# Reading a nanobody interface, one mutation at a time

The target is a DUF6894 domain-containing protein from Rhizobiaceae, and the binder is a nanobody.

Target sequence, numbered from 1 along the chain: MPHFYFNLVDHEGFSGGEEAYAFPDVATALVEAEIVLAEMALDGLPQGPLGRLEVEVLDEARVCVGKVSLELRRQIFP

Starting nanobody sequence, also numbered straight through from 1: QVQLVESGGGLVQAGGSLRLSCTASGYDLSKFVRAWYRQAPGKERELVAAIEVDGTTNYADSVKGRFTISRDNTKNTVSLQMDSLKPEDTAVYYCNARLKSSRIDLAEDFWGQGTQVTVSS

In silico complex, binder last:
């Protein structure tokens, strides 16, 4: 079963990427990233003007094989 | 958005005491690890004290027995009581709130702007 690393990229930099996690394929690893992003957004939006979180999915060679992002946009109408 | 505001820094003589406070607005931080970090000029930011979600506390060896971290979740406040201060405690102190994923090794950090603590000899 292939292994993947996950990095969180936000306005401030990177976190994670220390542990590998087993998933059947890249698509399944991306679904995990989507669930994690939803979990984090529920409890607090990122600092910064855009409110953006991005997870990179890396293979065992540390090559990026996919990305998932969440972005909050707020607009106030007159 | 999570906003953290520090207060309580200043100038104090060696052997004195200060109490730092950090208050958050808008969000319940009971699920966050709360911590104080410090950074002296020309040095890397270092952990001073942390209080885990379950209330467990951790301290840097250099401050054990002198500093006490505490929190009040009803006021979204974390505090650092600093006693027996030494000139080497001089630094900018930062409030940190960390939201850990329950699934994988990811965390989101929120930081305050920092408050200066200066300990004169």
């Amino acid at each position: 079963m292939p292994h993947f690393y996950f990095n969180l990229v936000d306005h401030e930099g990177f976190s994670g990427g220390e542990e590998a996690y087993a998933f059947p394929d890249v698509a399944t690893a991306l679904v995990e990233a989507e669930i994690v992003l939803a979990e984090m957004a529920l409890d607090g939006l990122p600092q910064g003007p855009l409110g953006r979180l991005e997870v990179e999915v890396l293979d065992e060679a540390r090559v990026c094989v996919g990305k998932v992002s969440l972005e909050l946009r707020r607009q106030i109408f007159p | 958005q999570v906003q953290l505001v520090e207060s309580g820094g200043g100038l104090v003589q060696a052997g004195g005491s200060l109490r730092l406070s950090c208050t958050a607005s808008g969000y319940d931080l009971s699920k966050f690890v709360r911590a104080w970090y410090r950074q002296a000029p020309g040095k890397e930011r270092e952990l001073v004290a942390a209080i885990e979600v379950d209330g467990t506390t951790n301290y840097a060896d250099s401050v054990k027995g002198r500093f006490t971290i505490s929190r009040d979740n009803t006021k979204n406040t974390v505090s650092l009581q600093m006693d027996s201060l030494k000139p080497e405690d001089t630094a900018v102190y930062y409030c940190n709130a960390r939201l850990k994923s329950s699934r994988i090794d990811l965390a989101e950090d929120f930081w305050g702007q920092g408050t200066q603590v200066t300990v004169s000899s």

Structures and outcomes alike are computed, not measured: each effect comes from comparing the interface scores that a structure prediction model gives the designs.

## Arg103 and Phe110 in CDR3

Trial 1 is Arg103Phe/Phe110Ala. For this pair, binding to the target is predicted to be far lower, so the starting design remains the template. Arg103 sits in CDR3, where it forms a salt bridge with the target's Glu32 and lies against Ile35 and Val36. Phe110, near the end of the same loop, covers the target's Gly44, Leu45, Pro46 and Gln47. In the variant, neither new side chain is placed with any confidence. A likely reason is that Phe103 cannot pair with an acid and Ala110 is too small to replace an aromatic ring, but the trial cannot divide the blame.

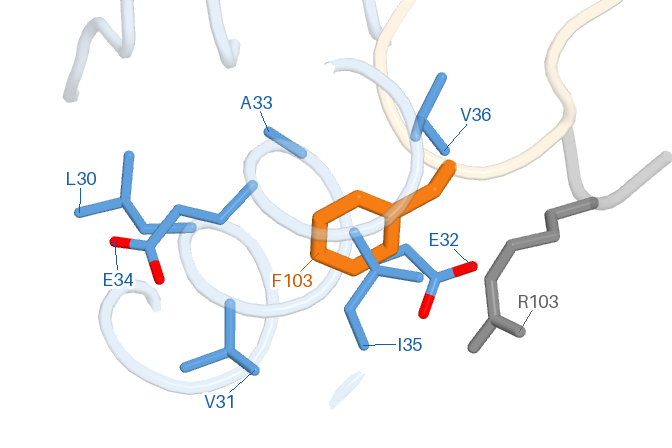
Arg103Phe in close-up, with the old side chain in gray, the new one in orange and target residues including Glu32, Ile35 and Val36 in blue, the variant laid onto the earlier design's pose. Here and below, any dashes link polar atoms that lie close in one sampled model; the discussion ignores those that don't recur across predictions.

Trial 2 is Arg103Gly on its own. Its binding outlook is likely strongly negative, and the template stays put. The starting contacts are those just described: the salt bridge with the target's Glu32 and the packing on Ile35 and Val36. Glycine has no side chain to make either, and the model settles on no trustworthy position for it. Here a single mutation isolates the position, which suggests that Arg103 matters in its own right.

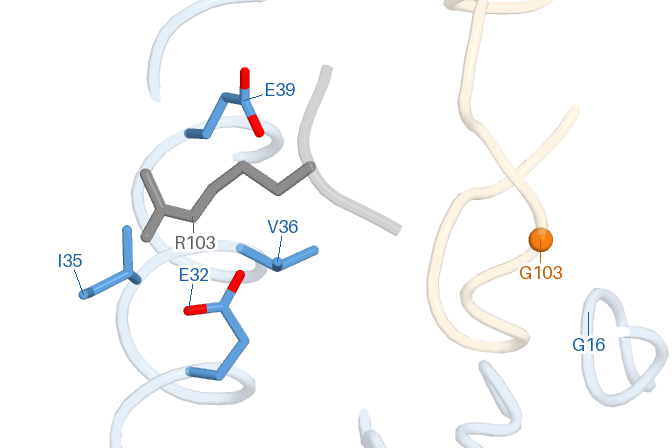
Arg103Gly in close-up, laid onto the earlier design's pose, with the target's Glu32, Ile35, Val36 and Glu39 drawn.

## Positions 103 to 110 of CDR3

Trial 3 is Leu106Ile. The variant, set against the template, is predicted to be a stronger binder of the target, and it becomes the new template. Leu106 nestles among the target's Phe6, Asn7, Leu8 and Val55. Ile106 keeps the first three, gives up Val55, and reaches Val36 and Met40 instead. The two side chains are equally greasy and differ only in where they branch, so the gain probably reflects a better fit in a hydrophobic patch.

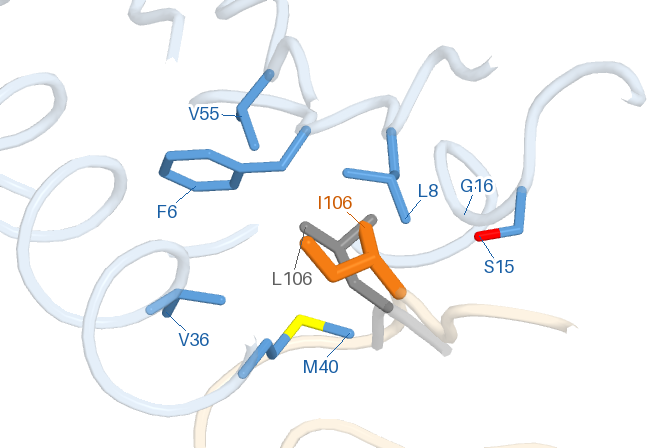
Leu106Ile in close-up, with the target's Phe6, Leu8, Val36, Met40 and Val55 among the residues drawn.

Trial 4 is Arg103Lys/Glu108Thr. Once both are introduced, the binder is predicted to become a weaker one, and the template keeps Arg103 and Glu108. Lys103 still carries a positive charge, but its salt bridge moves from the target's Glu32 to Glu39, and it touches Val36 without Ile35. Thr108 swaps Glu108's contact with Leu53 for a hydrogen bond to Asp10 and packing on Met40. Elsewhere, the binder's Trp111 loses its contact with Glu12 and its backbone hydrogen bond to Gln47. Lysine may simply be a less complete fit than arginine here, though the two mutations cannot be separated.

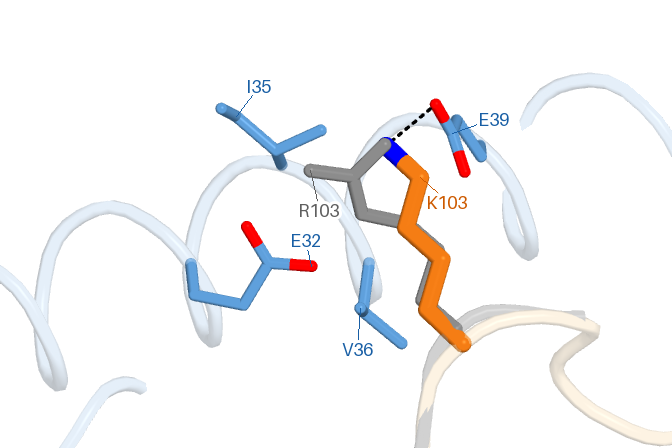
Arg103Lys in close-up, with the target's Glu32, Ile35, Val36 and Glu39 drawn.

Trial 5 is Asp105Ser. After it, the binder is predicted to hold on to the target more loosely than the template does, so Asp105 stays. The Asp105 side chain hydrogen-bonds to the backbone of the target's Gly17, Glu18 and Glu19 and packs on Gly16, Glu19 and Tyr21, while its own backbone bonds to Tyr21. With Ser105, only that last backbone bond survives. Serine is polar but shorter and uncharged, which probably leaves it unable to replace what the aspartate side chain does.

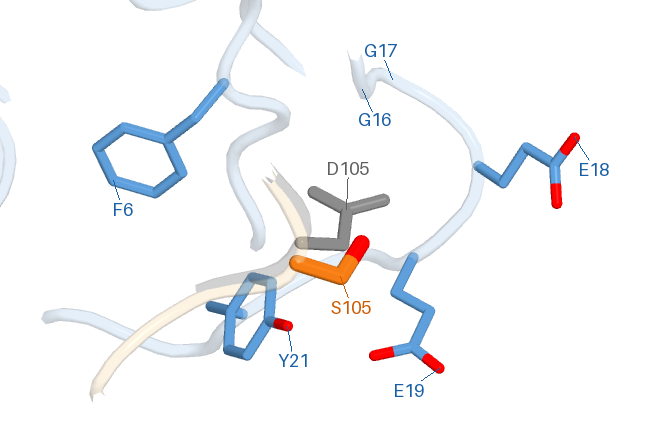
Asp105Ser in close-up, with the target's Gly16, Gly17, Glu18, Glu19 and Tyr21 among the residues drawn.

Trial 6 is Asp105Thr/Phe110Tyr. Within the binder, this change is predicted to decrease affinity for the target sharply, and it is not carried forward. Asp105 starts with the same contacts as in trial 5, and Phe110 rests on the target's Gly44, Leu45 and Gln47. Neither Thr105 nor Tyr110 is positioned reliably. Threonine, like serine, lacks aspartate's charge, which may be part of the problem. Tyr110 keeps the aromatic ring but adds a polar group, and its share of the loss is unknown.

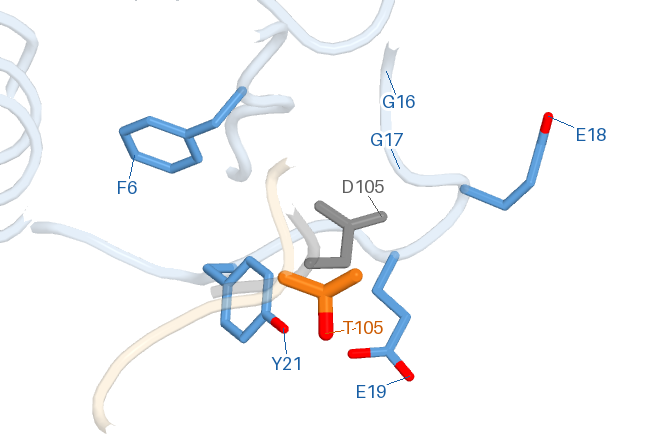
Asp105Thr in close-up, with the target's Gly16, Gly17, Glu18, Glu19 and Tyr21 among the residues drawn.

## CDR1 and the first half of CDR3

Trial 7 is Lys31Leu/Ser102Lys. For this pair, binding to the target is predicted to be higher, and both mutations join the template. In CDR1, Lys31 has a salt bridge with the target's Asp43, while Leu31 only grazes Asp43 and Gly44. In CDR3, Ser102 has little contact with Glu39, whereas Lys102 forms a backbone hydrogen bond to it. The whole pose shifts: Tyr27 leaves Asp43, Gly44 and Leu45, while Gly26 and Asp28 gain backbone hydrogen bonds with Gln47, and Asp28 also meets Gly51. A positive charge near Glu39 may help, but the pair was tried only together and the contacts do not settle which mutation matters.

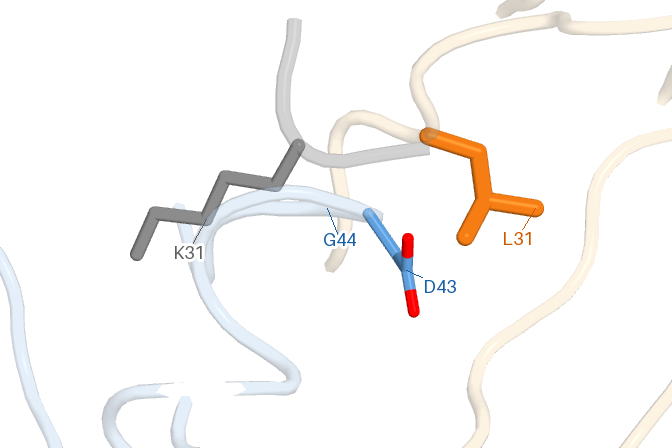
Lys31Leu in close-up, the old binder laid onto the new pose, with the target's Asp43 and Gly44 drawn.

Trial 8 is Asp28Asn/Ser101Thr. The binding outlook is likely strongly negative, and the template is unchanged. Asp28, in CDR1, hydrogen-bonds to the target's His11, packs on His11 and Gly51, and pairs backbone to backbone with Gln47. Ser101, in CDR3, hydrogen-bonds to Glu39. Both replacements are close in size and still polar, yet the model is unsure where either belongs. The contacts do not explain so large a loss, nor which mutation causes it.

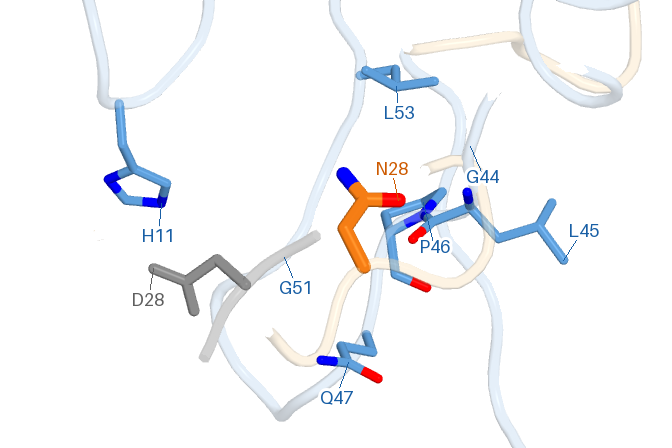
Asp28Asn in close-up, laid onto the earlier design's pose, with the target's His11, Gln47 and Gly51 among the residues drawn.

Trial 9 is Lys100Arg/Asp105Asn. The variant, set against the template, is predicted to be a far weaker binder of the target, so both original residues remain. Lys100 offers a backbone hydrogen bond to the target's Asp43. Asp105 still hydrogen-bonds through its side chain to the backbone of Glu18 and Glu19, despite the like charge of Glu19 nearby. Neither Arg100 nor Asn105 gets a dependable position. Asparagine is almost the size of aspartate, so its missing charge is a plausible factor, but Lys100Arg clouds the reading.

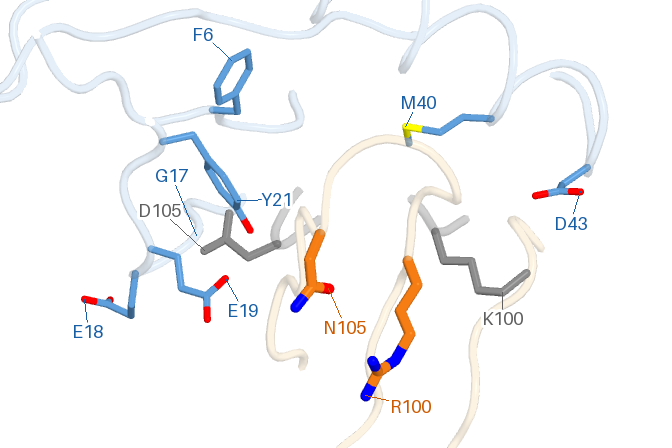
Lys100Arg/Asp105Asn in close-up, with the target's Glu18, Glu19, Tyr21 and Asp43 among the residues drawn.

Trial 10 is Lys100Tyr. Once it is introduced, the binder is predicted to become a weaker one, and Lys100 is kept. The backbone hydrogen bond to the target's Asp43 disappears, and Tyr100 finds no lasting contact. As the pose shifts, Gly26 and Asp28 lose their bonds with Gln47, and Asp28 ends up beside Asp43, negative against negative. The binder's Arg45 does gain a salt bridge with Glu12. The likely reason for the loss is that tyrosine lacks the positive charge that suits a place beside Asp43.

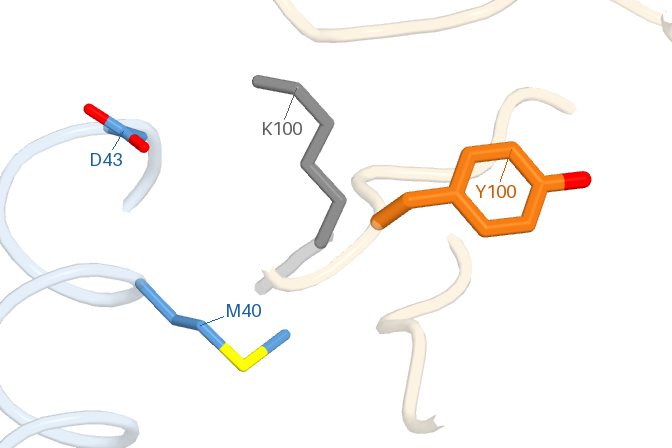
Lys100Tyr in close-up, with the target's Met40 and Asp43 drawn.

Trial 11 is Phe32Val. After it, the binder is predicted to hold on to the target much more loosely than the template does, and Phe32 stays. This CDR1 residue packs on the target's Leu42, Asp43, Gly44 and Leu45 and pairs through its backbone with Asp43. Val32 keeps none of this. The pose moves, Gly26 and Asp28 lose their bonds with Gln47, and new contacts from Arg103 to Glu39 and from Ile106 to Asn7 and Val36 do not make up for it. Valine is probably too small to cover the surface that the aromatic ring covers.

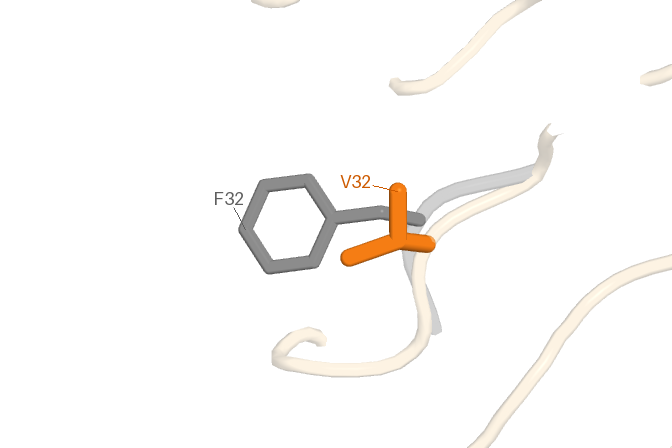
Phe32Val in close-up, the old binder laid onto the new pose.

## Positions 28, 99, 104 and 105

Trial 12 is Asp28Thr/Ile104Leu. Within the binder, this change is predicted to leave affinity for the target about the same, and the template does not change. Thr28 moves to the target's Leu8 and Asp10, with a side-chain hydrogen bond to the backbone of Val9 and a backbone one to Asp10. Leu104 keeps Ile104's packing on Phe6, Tyr21 and Val36 and adds a backbone hydrogen bond to Tyr21. In the shifted pose, Gly26 loses its bond to Gln47 and Leu29 leaves Leu45 and Leu53. Gains and losses seem to cancel.

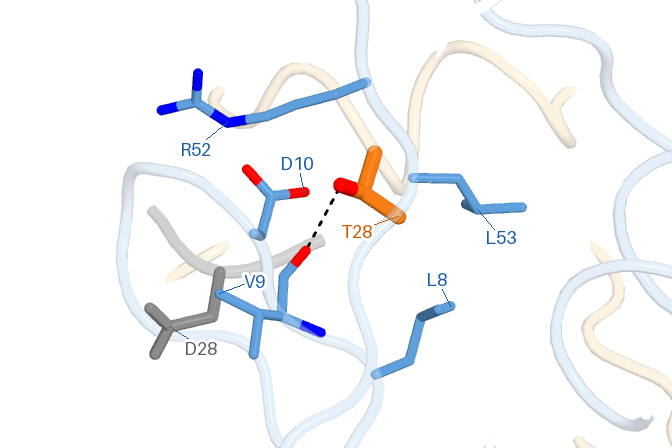
Asp28Thr in close-up, the old binder laid onto the new pose, with the target's Leu8, Val9 and Asp10 among the residues drawn.

Trial 13 is Leu99Ser. For this mutation, binding to the target is predicted to be lower, and Leu99 remains. Leu99, early in CDR3, packs on the target's Leu8 and Asp43. Ser99 stays with Asp43 and adds a hydrogen bond to it, but abandons Leu8. The pose also shifts, costing the bonds that Gly26 and Asp28 make with Gln47. The probable reason is that a small polar side chain cannot replace leucine's greasy contact.

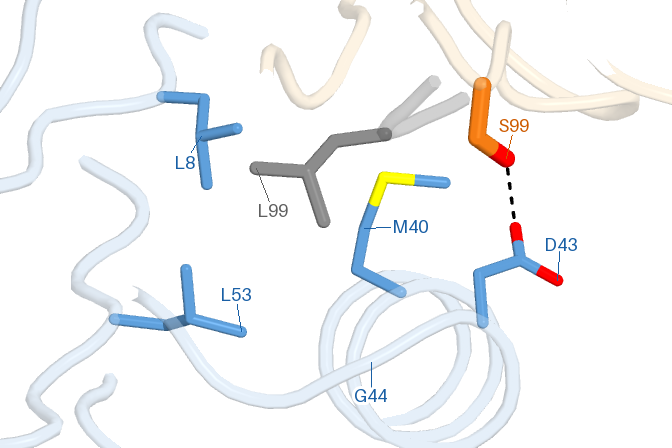
Leu99Ser in close-up, with the target's Leu8, Met40 and Asp43 among the residues drawn.

Trial 14 is Asp105Lys. Its binding outlook is likely strongly negative, and Asp105 is retained. The side-chain hydrogen bonds to the backbone of the target's Glu18 and Glu19 are again what is at stake. Lysine might look attractive beside those two acids, yet the model cannot place it convincingly. Its greater length and reversed charge probably do not suit the backbone contacts that aspartate makes.

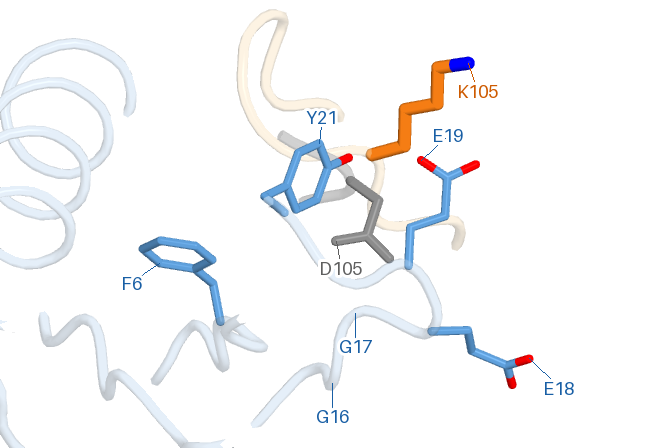
Asp105Lys in close-up, with the target's Gly17, Glu18, Glu19 and Tyr21 among the residues drawn.

## Asp28 and Lys100

Trial 15 is Asp28Thr, now without Ile104Leu. The variant, set against the template, is predicted to be a stronger binder of the target, and Thr28 is carried forward. Asp28's hydrogen bond to His11 and contact with Gly51 go, but Thr28 packs on His11 and Leu50, hydrogen-bonds to Glu12 and keeps the backbone pairing with Gln47. Nearby, Leu29 trades Leu45 for Glu12. Removing a negative charge close to Glu12 probably helps. Since the same mutation gave no gain alongside Ile104Leu, leucine at 104 appears to have held it back.

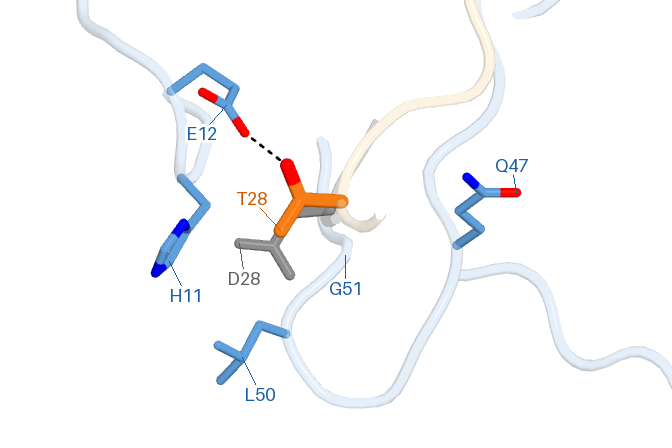
Asp28Thr in close-up, with the target's His11, Glu12, Gln47, Leu50 and Gly51 drawn.

Trial 16 is Lys100Tyr, retried on the newer template. Once it is introduced, the binder is predicted to become a much weaker one, and Lys100 stays. In this template Lys100 has both a backbone hydrogen bond and a salt bridge to the target's Asp43, and Tyr100 again makes no stable contact. The pose shifts, and Gly26 loses Gln47 while Thr28 loses His11. New contacts from Gln1 and Val2 to the stretch from Asp43 to Leu45 do not compensate. Losing the charge pair with Asp43 is the likeliest reason.

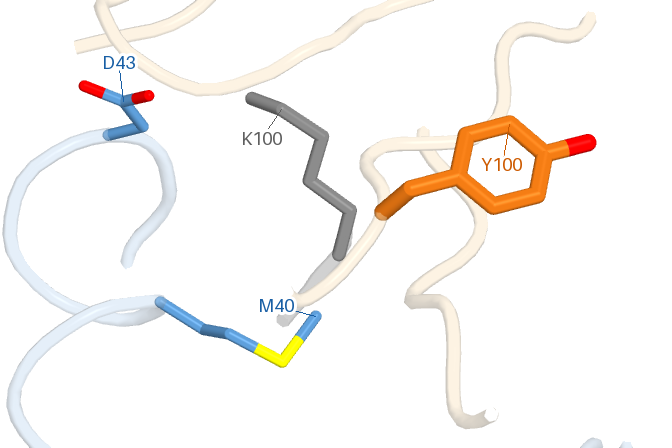
Lys100Tyr in close-up, with the target's Met40 and Asp43 drawn.

## The final design

The overall best is the template from trial 15, which carries Asp28Thr, Lys31Leu, Ser102Lys and Leu106Ile. It is predicted to bind far better than the starting design, though the model is only moderately confident in its interface.

Final nanobody sequence: QVQLVESGGGLVQAGGSLRLSCTASGYTLSLFVRAWYRQAPGKERELVAAIEVDGTTNYADSVKGRFTISRDNTKNTVSLQMDSLKPEDTAVYYCNARLKSKRIDIAEDFWGQGTQVTVSS

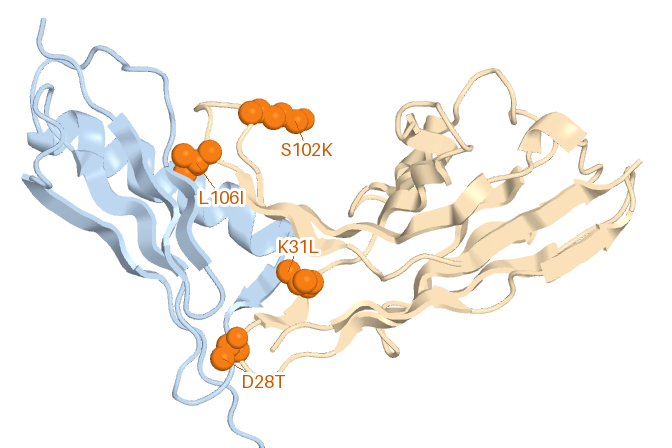
The whole final complex, with the target in pale blue, the binder in pale orange and the side chains that differ from the start as orange spheres.

## What this target wants from a binder

The predictions favor a CDR3 that matches charge at its edges and grease in its middle. Position 103 wants arginine, facing the target's Glu32 with Ile35 and Val36 alongside; glycine fails there alone, while lysine and phenylalanine were tried only with partners. Position 105 wants aspartate, whose side chain bonds to the backbone around Glu18 and Glu19. Serine and lysine each do worse there, and threonine and asparagine fail in pairs.

Between and beside them, the target's hydrophobic patch favors isoleucine at 106, leucine at 99 and, less certainly, isoleucine at 104. Lysine at 100 suits Asp43, and tyrosine there loses twice.

In CDR1, position 32 wants a large aromatic side chain, and position 28 favors threonine over aspartate near Glu12. Leu31 and Lys102 help as a pair, with the credit unassigned. Phe110 is best left alone, though it was changed only alongside other residues.

The main things to avoid are removing the positive charges that face the target's acids, replacing Asp105, and shrinking the side chains that cover its greasy surface.